Designing an antibody Fv against an ArsC family regulator

The target is an ArsC family transcriptional regulator from Robiginitomaculaceae, possibly a single domain of it.

Target sequence: MQFYGLKTCDTCRKAQKELRGAGREFAVIDVRADGVSTEKLQIWAGKTGWNTLLNTRSTSWRNLDATDKDQMDEARAIKLMTKNPTLIKRPVIELGAVLLVGWNPQTKQALGL

Starting Fv: VH: EVQLVESGGGLVQPGGSLRLSCAASGFTISDVDMSWVRQAPGKGLEWVSVIDLDGYTDYADSVKGRFTISRHNSKNTLYLQMNSLRAEDTAVYYCARDEGYLDVWGQGTTVTVSS VL: DIVMTQSPSFLSASVGDRVTITCRASQGVFNDLAWYQQKPGKAPKLLIYAANTLQSGVPSRFSGSGSGTEFTLTISSLQPEDFATYYCQQSWGSLRLTFGQGTKLEIK

Predicted complex (target, then binder):
């Protein structure tokens, strides 16, 4: 199980604590420090859709120039998330072939929590 | 079960103040975004305010500067402080869990602003 | 803010009818569109999110379609309990939400 998040993200720290409390083992990947490749983001977008991954409710989105946000499509969204990993919704959890986005009731149910 | 319960509504004169509470159970409010939505008598839904999981807040232009959204994480409770109330603020106020869509709603609390 | 316009504002229909309600956005919102049902004196209830994803516990006669600027809620065979007011809502690009003005669905 691969856990993608940020060290400074309170939700990510709570999620990791809950997973460890349930006896789950996982690798932790910091999306800013370690990066997420364009190739991986393309795979993720194929599974969930690019707008599911893109955090347009974040400070990073608010701080983008208006021209960077105009005429959004999959290619542009992946480019933005590659360059600005904090635009990726957190956490992203790879569980085999299954991709879980966010720390919500649906994610917790899929993990047996 | 997941539940939201609003309280603190009532009758208030124009220029007055009122604080609404929204008690959450079955989930942790600091893990999600939370919104207030209001509905004036016989009218549609109007988004009022949001607090995101990081504590960033935003407001509808009609209430900005008069209303303040906040939360108390250890009480698992959301608040809306309403100051300088006007007749047009008369509505049922709902709190809601916000994922970009509002998947859990309270039952609402009624605020009436009249002289 | 992104303006959401529903049509029709009022609809009269019979049990068993196929009903279609449309929602138009003033600019593209991709699939960040939700539909709600509200009965008199009750809180709204989420029906559909992400334009076409049915919320858990919502009957399969409800469906959503569309993307970008134009969206449709369809009820394939109207039931007595479906007489209510319906709202669309967008959430693209910020924390700010906007709702359509509502569509009241009544018994013919």
């Amino acid at each position: 199980m691969q856990f993608y998040g940020l060290k400074t993200c309170d939700t990510c720290r709570k999620a990791q604590k809950e997973l460890r409390g349930a006896g789950r083992e996982f690798a932790v990947i910091d999306v800013r420090a370690d990066g997420v490749s364009t190739e991986k983001l393309q795979i993720w977008a194929g599974k969930t859709g690019w707008n599911t991954l893109l955090n347009t409710r974040s400070t990073s989105w608010r701080n983008l120039d208006a021209t960077d946000k105009d005429q959004m499509d999959e290619a542009r969204a992946i480019k933005l998330m590659t360059k600005n990993p904090t635009l990726i919704k957190r956490p992203v959890i790879e569980l085999g072939a299954v991709l879980l986005v966010g720390w919500n009731p649906q994610t917790k149910q899929a993990l047996g929590l | 079960e997941v539940q939201l319960v609003e309280s603190g509504g009532g009758l208030v004169q124009p220029g007055g103040s009122l604080r609404l509470s929204c008690a959450a159970s079955g989930f942790t409010i600091s893990d999600v975004d939370m919104s207030w939505v209001r509905q004036a008598p016989g009218k549609g839904l109007e988004w009022v305010s949001v607090i995101d999981l990081d504590g960033y807040t935003d407001y509808a232009d009609s209430v900005k500067g008069r209303f303040t959204i906040s939360r108390h994480n250890s009480k698992n409770t959301l608040y809306l402080q309403m100051n300088s109330l006007r007749a047009e603020d008369t509505a049922v106020y709902y709190c809601a869990r916000d994922e970009g869509y509002l998947d859990v709603w309270g039952q609402g609390t009624t605020v009436t602003v009249s002289s | 803010d992104i303006v959401m316009t529903q049509s029709p504002s009022f609809l009269s229909a019979s049990v068993g009818d196929r009903v279609t309600i449309t929602c138009r956005a003033s600019q593209g919102v991709f699939n960040d569109l939700a539909w709600y049902q509200q009965k008199p004196g009750k809180a709204p209830k989420l029906l559909i999110y992400a334009a076409n994803t049915l919320q858990s516990g919502v009957p399969s006669r409800f469906s959503g379609s569309g993307s970008g600027t134009e969206f449709t809620l369809t009820i394939s065979s109207l039931q007595p309990e479906d007489f209510a007011t319906y709202y669309c809502q967008q959430s693209w690009g910020s924390l700010r939400l906007t709702f359509g003005q509502g569509t009241k669905l009544e018994i013919k």

The site spans helices and loops, including Lys14, Trp50, Asn51, Thr56, Arg57, Trp61, Arg62 and Met72. Numbering is sequential along each chain, and antibody residues are marked VH or VL. All structures and binding effects come from a model's predictions, with nothing measured. Each design is compared with the baseline, the best design so far.

1. VH Asp33 (CDR-H1) forms a salt bridge with target Arg57, and VL Leu95 (CDR-L3) packs against that arginine. What does VH p.Asp33Met / VL p.Leu95Asn do?

Prediction: Computed binding drops sharply, with no reliable pose. Altering two partners of Arg57 together may be too disruptive.

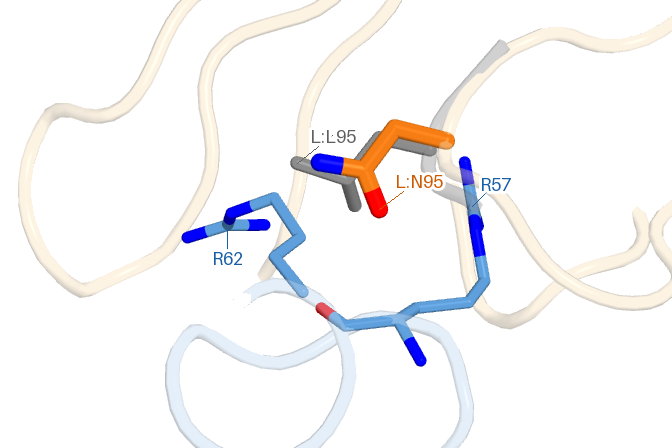
VL p.Leu95Asn is shown near target Arg57 and Arg62, with the old side chain gray, the new orange and target residues blue. In every panel, a dashed line is a polar contact in that particular model; the text follows the consensus of the predictions, so the two can differ.

2. In CDR-L3, VL Ser91 grazes target Arg57, while the VL Gly93 backbone hydrogen-bonds to target Thr56 and Trp61. How does VL p.Ser91Asp/p.Gly93Thr fare?

Prediction: The calculation strongly disfavors it and cannot place the antibody confidently. Branched threonine may distort a backbone shape that glycine permits, though the aspartate could also be responsible.

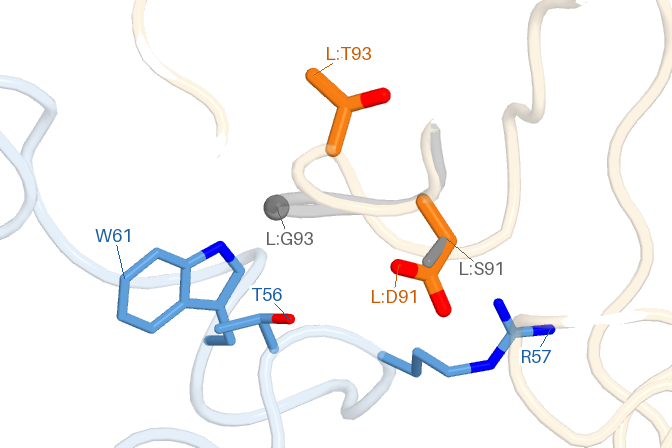
VL p.Ser91Asp/p.Gly93Thr is overlaid on the baseline pose beside target Thr56, Arg57 and Trp61.

3. In CDR-H3, VH Arg97 brushes target Pro105, and VH Asp98 forms a salt bridge with target Arg57. What follows from VH p.Arg97Leu/p.Asp98Leu?

Prediction: It is expected to reduce affinity greatly, and the pose becomes uncertain. Leucine cannot pair with Arg57's charge, a plausible but unisolated cause.

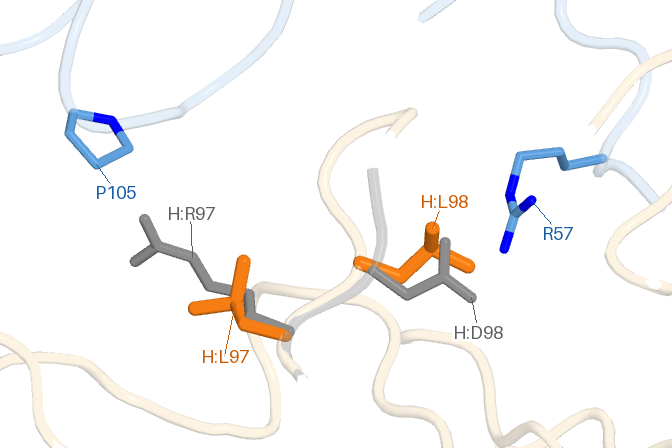
VH p.Arg97Leu/p.Asp98Leu is overlaid on the baseline pose near target Arg57 and Pro105.

4. VH Gly100 (CDR-H3) lightly touches target Arg57, against which VL Leu95 packs. What about VH p.Gly100Ala / VL p.Leu95Arg?

Prediction: Computed binding goes far down, leaving no dependable pose. The new arginine may repel Arg57, and alanine may crowd it.

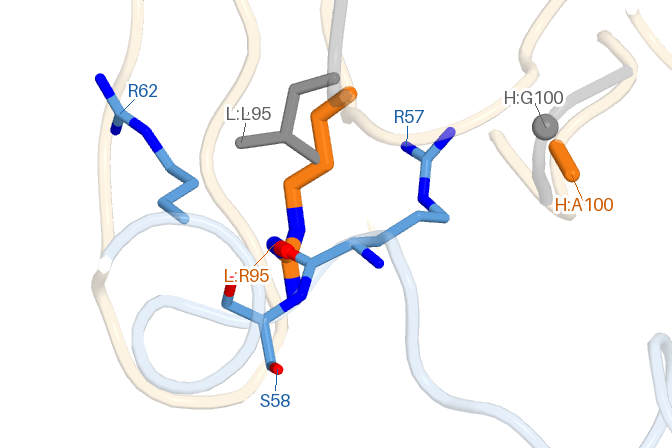
VH p.Gly100Ala / VL p.Leu95Arg appears with target Arg57, Ser58 and Arg62.

5. VH Asp52 (CDR-H2) skims target Arg57 and Arg62, and VH Gly100 skims Arg57. How does VH p.Asp52Ser/p.Gly100Asn compare?

Prediction: The calculation disfavors it. VH Asn100 packs against and hydrogen-bonds to Arg57, but VH Ser52 makes no lasting contact and VL Gly93 loses its bond to target Thr56. The new contact may come at the cost of shifting CDR-L3.

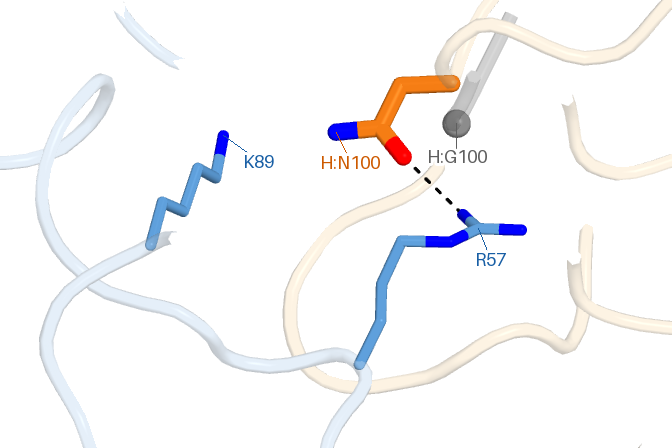
VH p.Gly100Asn appears with target Arg57 and Lys89.

6. VH Asp31 (CDR-H1) forms a salt bridge with target Lys14 but lies near like-charged Glu18. VL Gly93 bonds to target Thr56 and Trp61. What does VH p.Asp31Trp / VL p.Gly93Tyr do?

Prediction: A large loss of affinity is expected, and no convincing pose emerges. Either bulky ring might obstruct the fit, particularly the one replacing a closely approaching glycine.

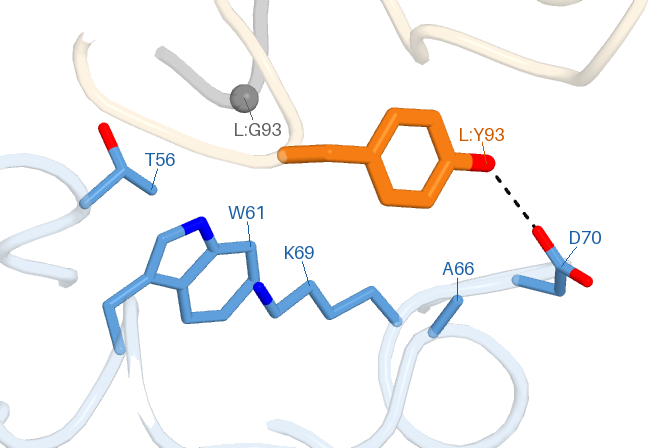
VL p.Gly93Tyr is drawn with target Thr56, Trp61, Ala66, Lys69 and Asp70.

7. VH Glu99 (CDR-H3) has no lasting target contact, while VL Phe30 (CDR-L1) packs against target Trp50 and Met72. What follows from VH p.Glu99Tyr / VL p.Phe30Tyr?

Prediction: Computed binding goes up greatly, and this becomes the baseline. VH Tyr99 rests against target Asn104 and Pro105. VL Tyr30 keeps the ring's packing and adds a hydrogen bond to the Met72 backbone. Both plausibly help by adding contacts without sacrificing existing ones.

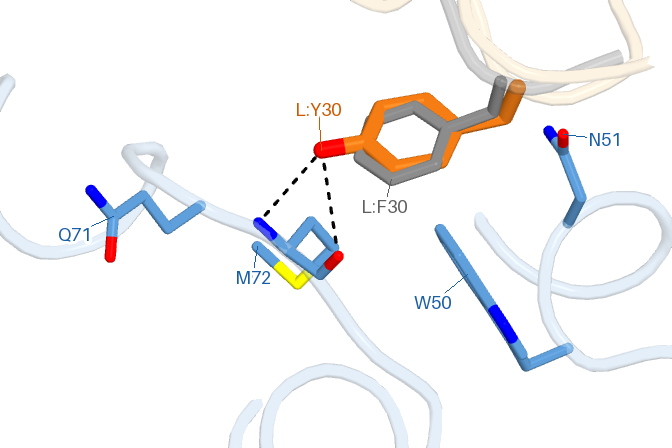
VL p.Phe30Tyr is drawn with target Trp50, Asn51, Gln71 and Met72.

8. VH Asp31 packs against target Lys14 and pairs with its charge, while VH Asp33 pairs with target Arg57. How does VH p.Asp31Ile/p.Asp33Asn fare?

Prediction: It is expected to enhance affinity, and both edits are carried forward. VH Ile31 packs against target Asp10, Thr11 and Lys14, with a backbone hydrogen bond to Thr11. VH Asn33 only grazes Arg57, which gains backbone bonds from VL Ser94 and Leu95. These gains apparently outweigh losing both salt bridges and another between VH Asp52 and target Arg62.

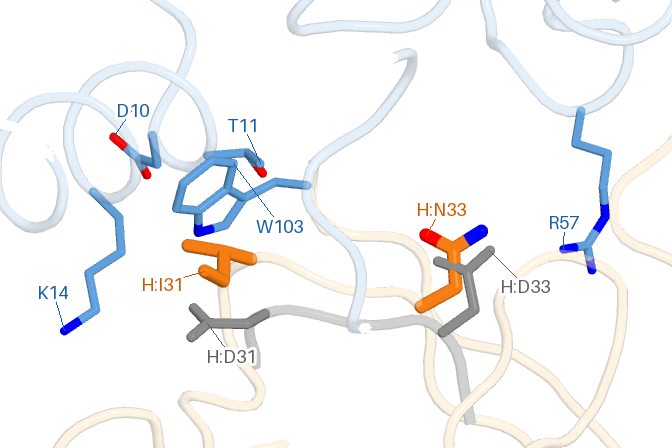
VH p.Asp31Ile/p.Asp33Asn appears with target Asp10, Thr11, Lys14, Arg57 and Trp103.

9. VH Tyr99 lies against target Asn104 and Pro105, and VL Tyr30 against Trp50 and Met72. What does VH p.Tyr99Glu / VL p.Tyr30Phe do?

Prediction: The calculation strongly disfavors this reversal. VH Glu99 merely brushes target Arg57, and VL Phe30 still packs but cannot bond to Met72. VL Asn31 also loses its backbone bond to target Asn51. This supports the tyrosines as a pair without separating their contributions.

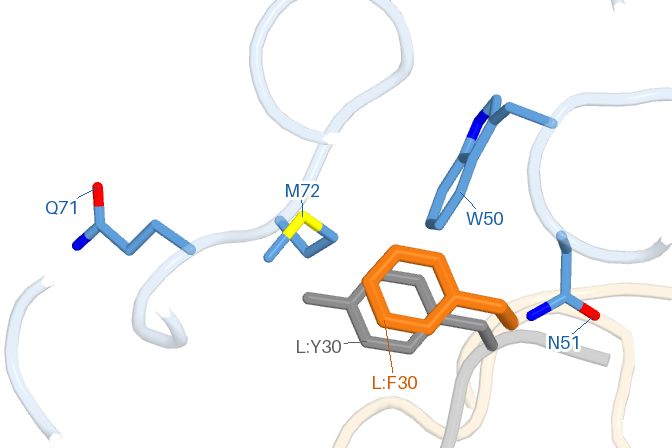
VL p.Tyr30Phe is shown beside target Trp50, Asn51, Gln71 and Met72.

10. VH Asp103 (CDR-H3) grazes target Pro105. VL Asn31 (CDR-L1) packs against target Asn51 and makes a backbone hydrogen bond with it. What about VH p.Asp103Tyr / VL p.Asn31Thr?

Prediction: Computed binding falls steeply. Yet VH Tyr103 packs against Pro105, and VL Thr31 keeps the backbone bond and adds another to Asn51. The contacts do not explain the loss.

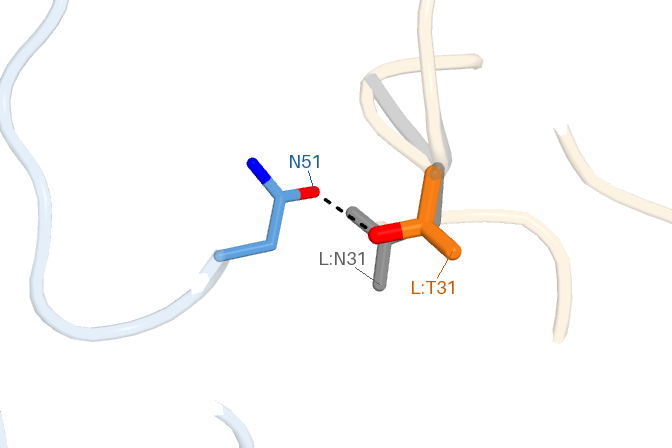
VL p.Asn31Thr is shown beside target Asn51.

11. VH Tyr56 (CDR-H2) lightly touches target Thr59 and Arg62, and VL Gly93 bonds to Thr56 and Trp61. How does VH p.Tyr56Leu / VL p.Gly93Asp compare?

Prediction: Expected affinity is much lower, with no trustworthy pose. VL position 93 may again lack room for a side chain, though removing the tyrosine could contribute.

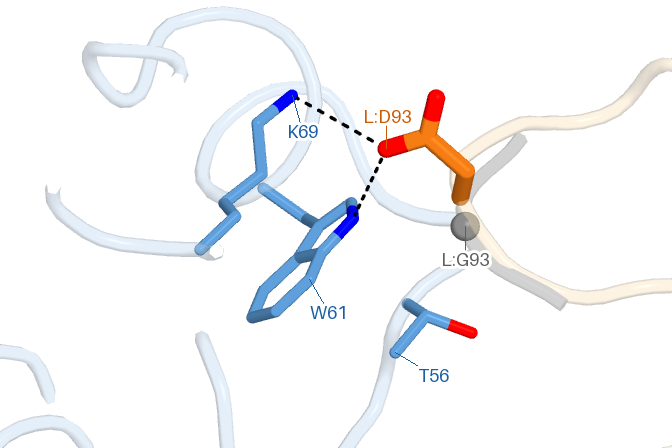
VL p.Gly93Asp appears with target Thr56, Trp61 and Lys69.

12. VH Asn33 grazes target Arg57, and VH Tyr99 covers target Asn104 and Pro105. What follows from VH p.Asn33Ser/p.Tyr99Arg?

Prediction: It is heavily disfavored by the calculation, which finds no reliable placement. Flexible, charged arginine probably replaces the ring's packing poorly, but serine's share is unknown.

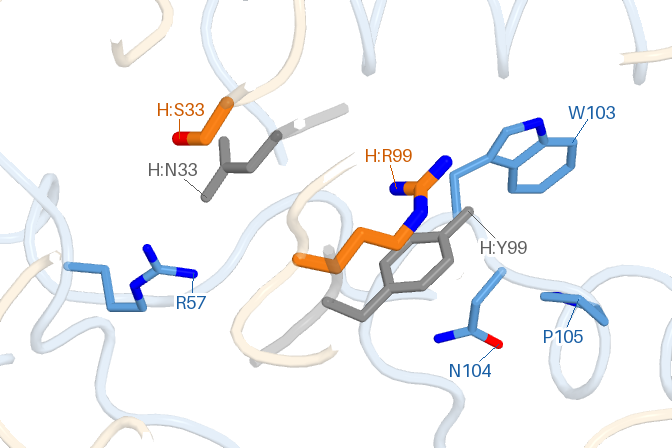
VH p.Asn33Ser/p.Tyr99Arg is drawn with target Arg57, Trp103, Asn104 and Pro105.

13. In CDR-H2, VH Val50 makes no lasting target contact, and VH Leu53 brushes target Thr11. What does VH p.Val50Thr/p.Leu53Thr do?

Prediction: Computed binding goes up, making this the baseline. VH Thr50 lightly touches target Arg57, and VH Thr53 still brushes Thr11. Small polar side chains may suit these polar neighbors, but such faint contacts explain little.

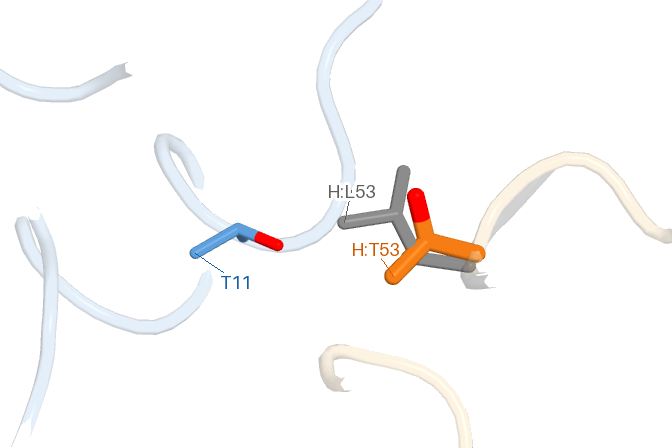
VH p.Leu53Thr is shown beside target Thr11.

14. VL Asp32 (CDR-L1) hydrogen-bonds to target Asn51, and the VL Gly93 backbone to target Thr56. How does VL p.Asp32His/p.Gly93Pro fare?

Prediction: It is expected to reduce affinity sharply. Both bonds persist, VL Pro93 packs against target Trp61, and VH Asp52 regains its salt bridge with target Arg62. However, backbone bonds from VL Asn31 to Asn51 and VL Ser94 to Thr56 disappear, suggesting that rigid proline or larger histidine displaces neighboring residues.

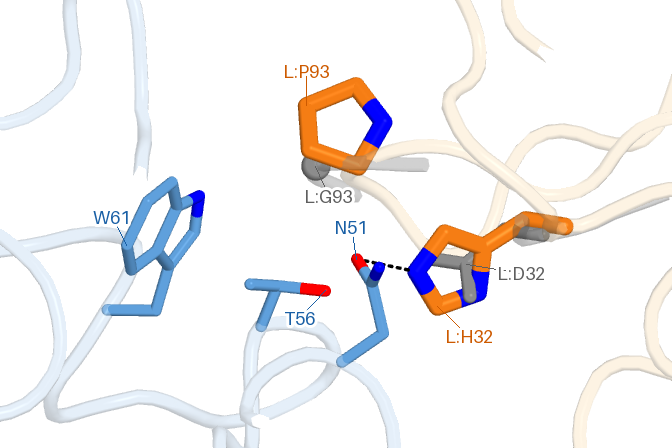
VL p.Asp32His/p.Gly93Pro appears with target Asn51, Thr56 and Trp61.

15. VH Tyr99 packs against target Asn104 and Pro105, while VL Ser94 (CDR-L3) makes backbone bonds with target Thr56 and Arg57. What about VH p.Tyr99Arg / VL p.Ser94Trp?

Prediction: Computed binding goes far down, and the pose is unresolved. The tyrosine's packing is again given up, and tryptophan may crowd the closely fitted CDR-L3.

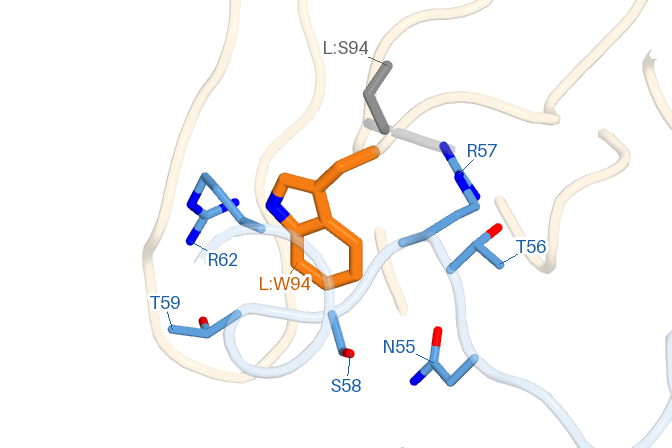
VH p.Tyr99Arg / VL p.Ser94Trp is overlaid on the baseline pose in a close-up of VL position 94 with target Asn55 through Thr59 and Arg62.

The best overall is design 13, combining VH p.Asp31Ile/p.Asp33Asn/p.Val50Thr/p.Leu53Thr/p.Glu99Tyr with VL p.Phe30Tyr. Its interface is confidently modelled, and its predicted binding is far better than that of the starting Fv.

Final Fv: VH: EVQLVESGGGLVQPGGSLRLSCAASGFTISIVNMSWVRQAPGKGLEWVSTIDTDGYTDYADSVKGRFTISRHNSKNTLYLQMNSLRAEDTAVYYCARDYGYLDVWGQGTTVTVSS VL: DIVMTQSPSFLSASVGDRVTITCRASQGVYNDLAWYQQKPGKAPKLLIYAANTLQSGVPSRFSGSGSGTEFTLTISSLQPEDFATYYCQQSWGSLRLTFGQGTKLEIK

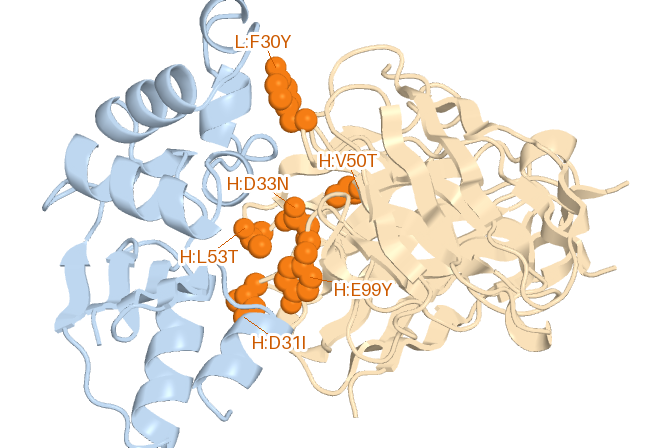
The final complex shows the target in pale blue and the binder in pale orange, with side chains that differ from the start as orange spheres.

For this target, the predictions favor a CDR-L3 that fits closely against target Thr56 and Arg57. VL Gly93, Ser94 and Leu95 supply backbone bonds, while the large ring of VL Trp92 packs against target Trp50, Thr56, Trp61 and Met72. Target Arg57 takes an acidic partner in VH Asp98 and packing from VL Ser91 and Leu95.

Around this core, the predictions favor tyrosines at VH 99 and VL 30, hydrophobic isoleucine at VH 31 paired with neutral asparagine at VH 33, and threonines at VH 50 and 53. VL Asn31 and Asp32 hydrogen-bond to target Asn51, VH Tyr101 and framework VL Tyr49 bond to target Gln106, and VH Tyr56 packs against target Thr59 and Arg62.

The predictions argue against replacing VL Gly93, enlarging VL Ser94, putting polar or charged residues at VL 95, or removing VH Asp98 or Tyr99. Because all edits come in pairs, each of these single-position lessons remains an inference.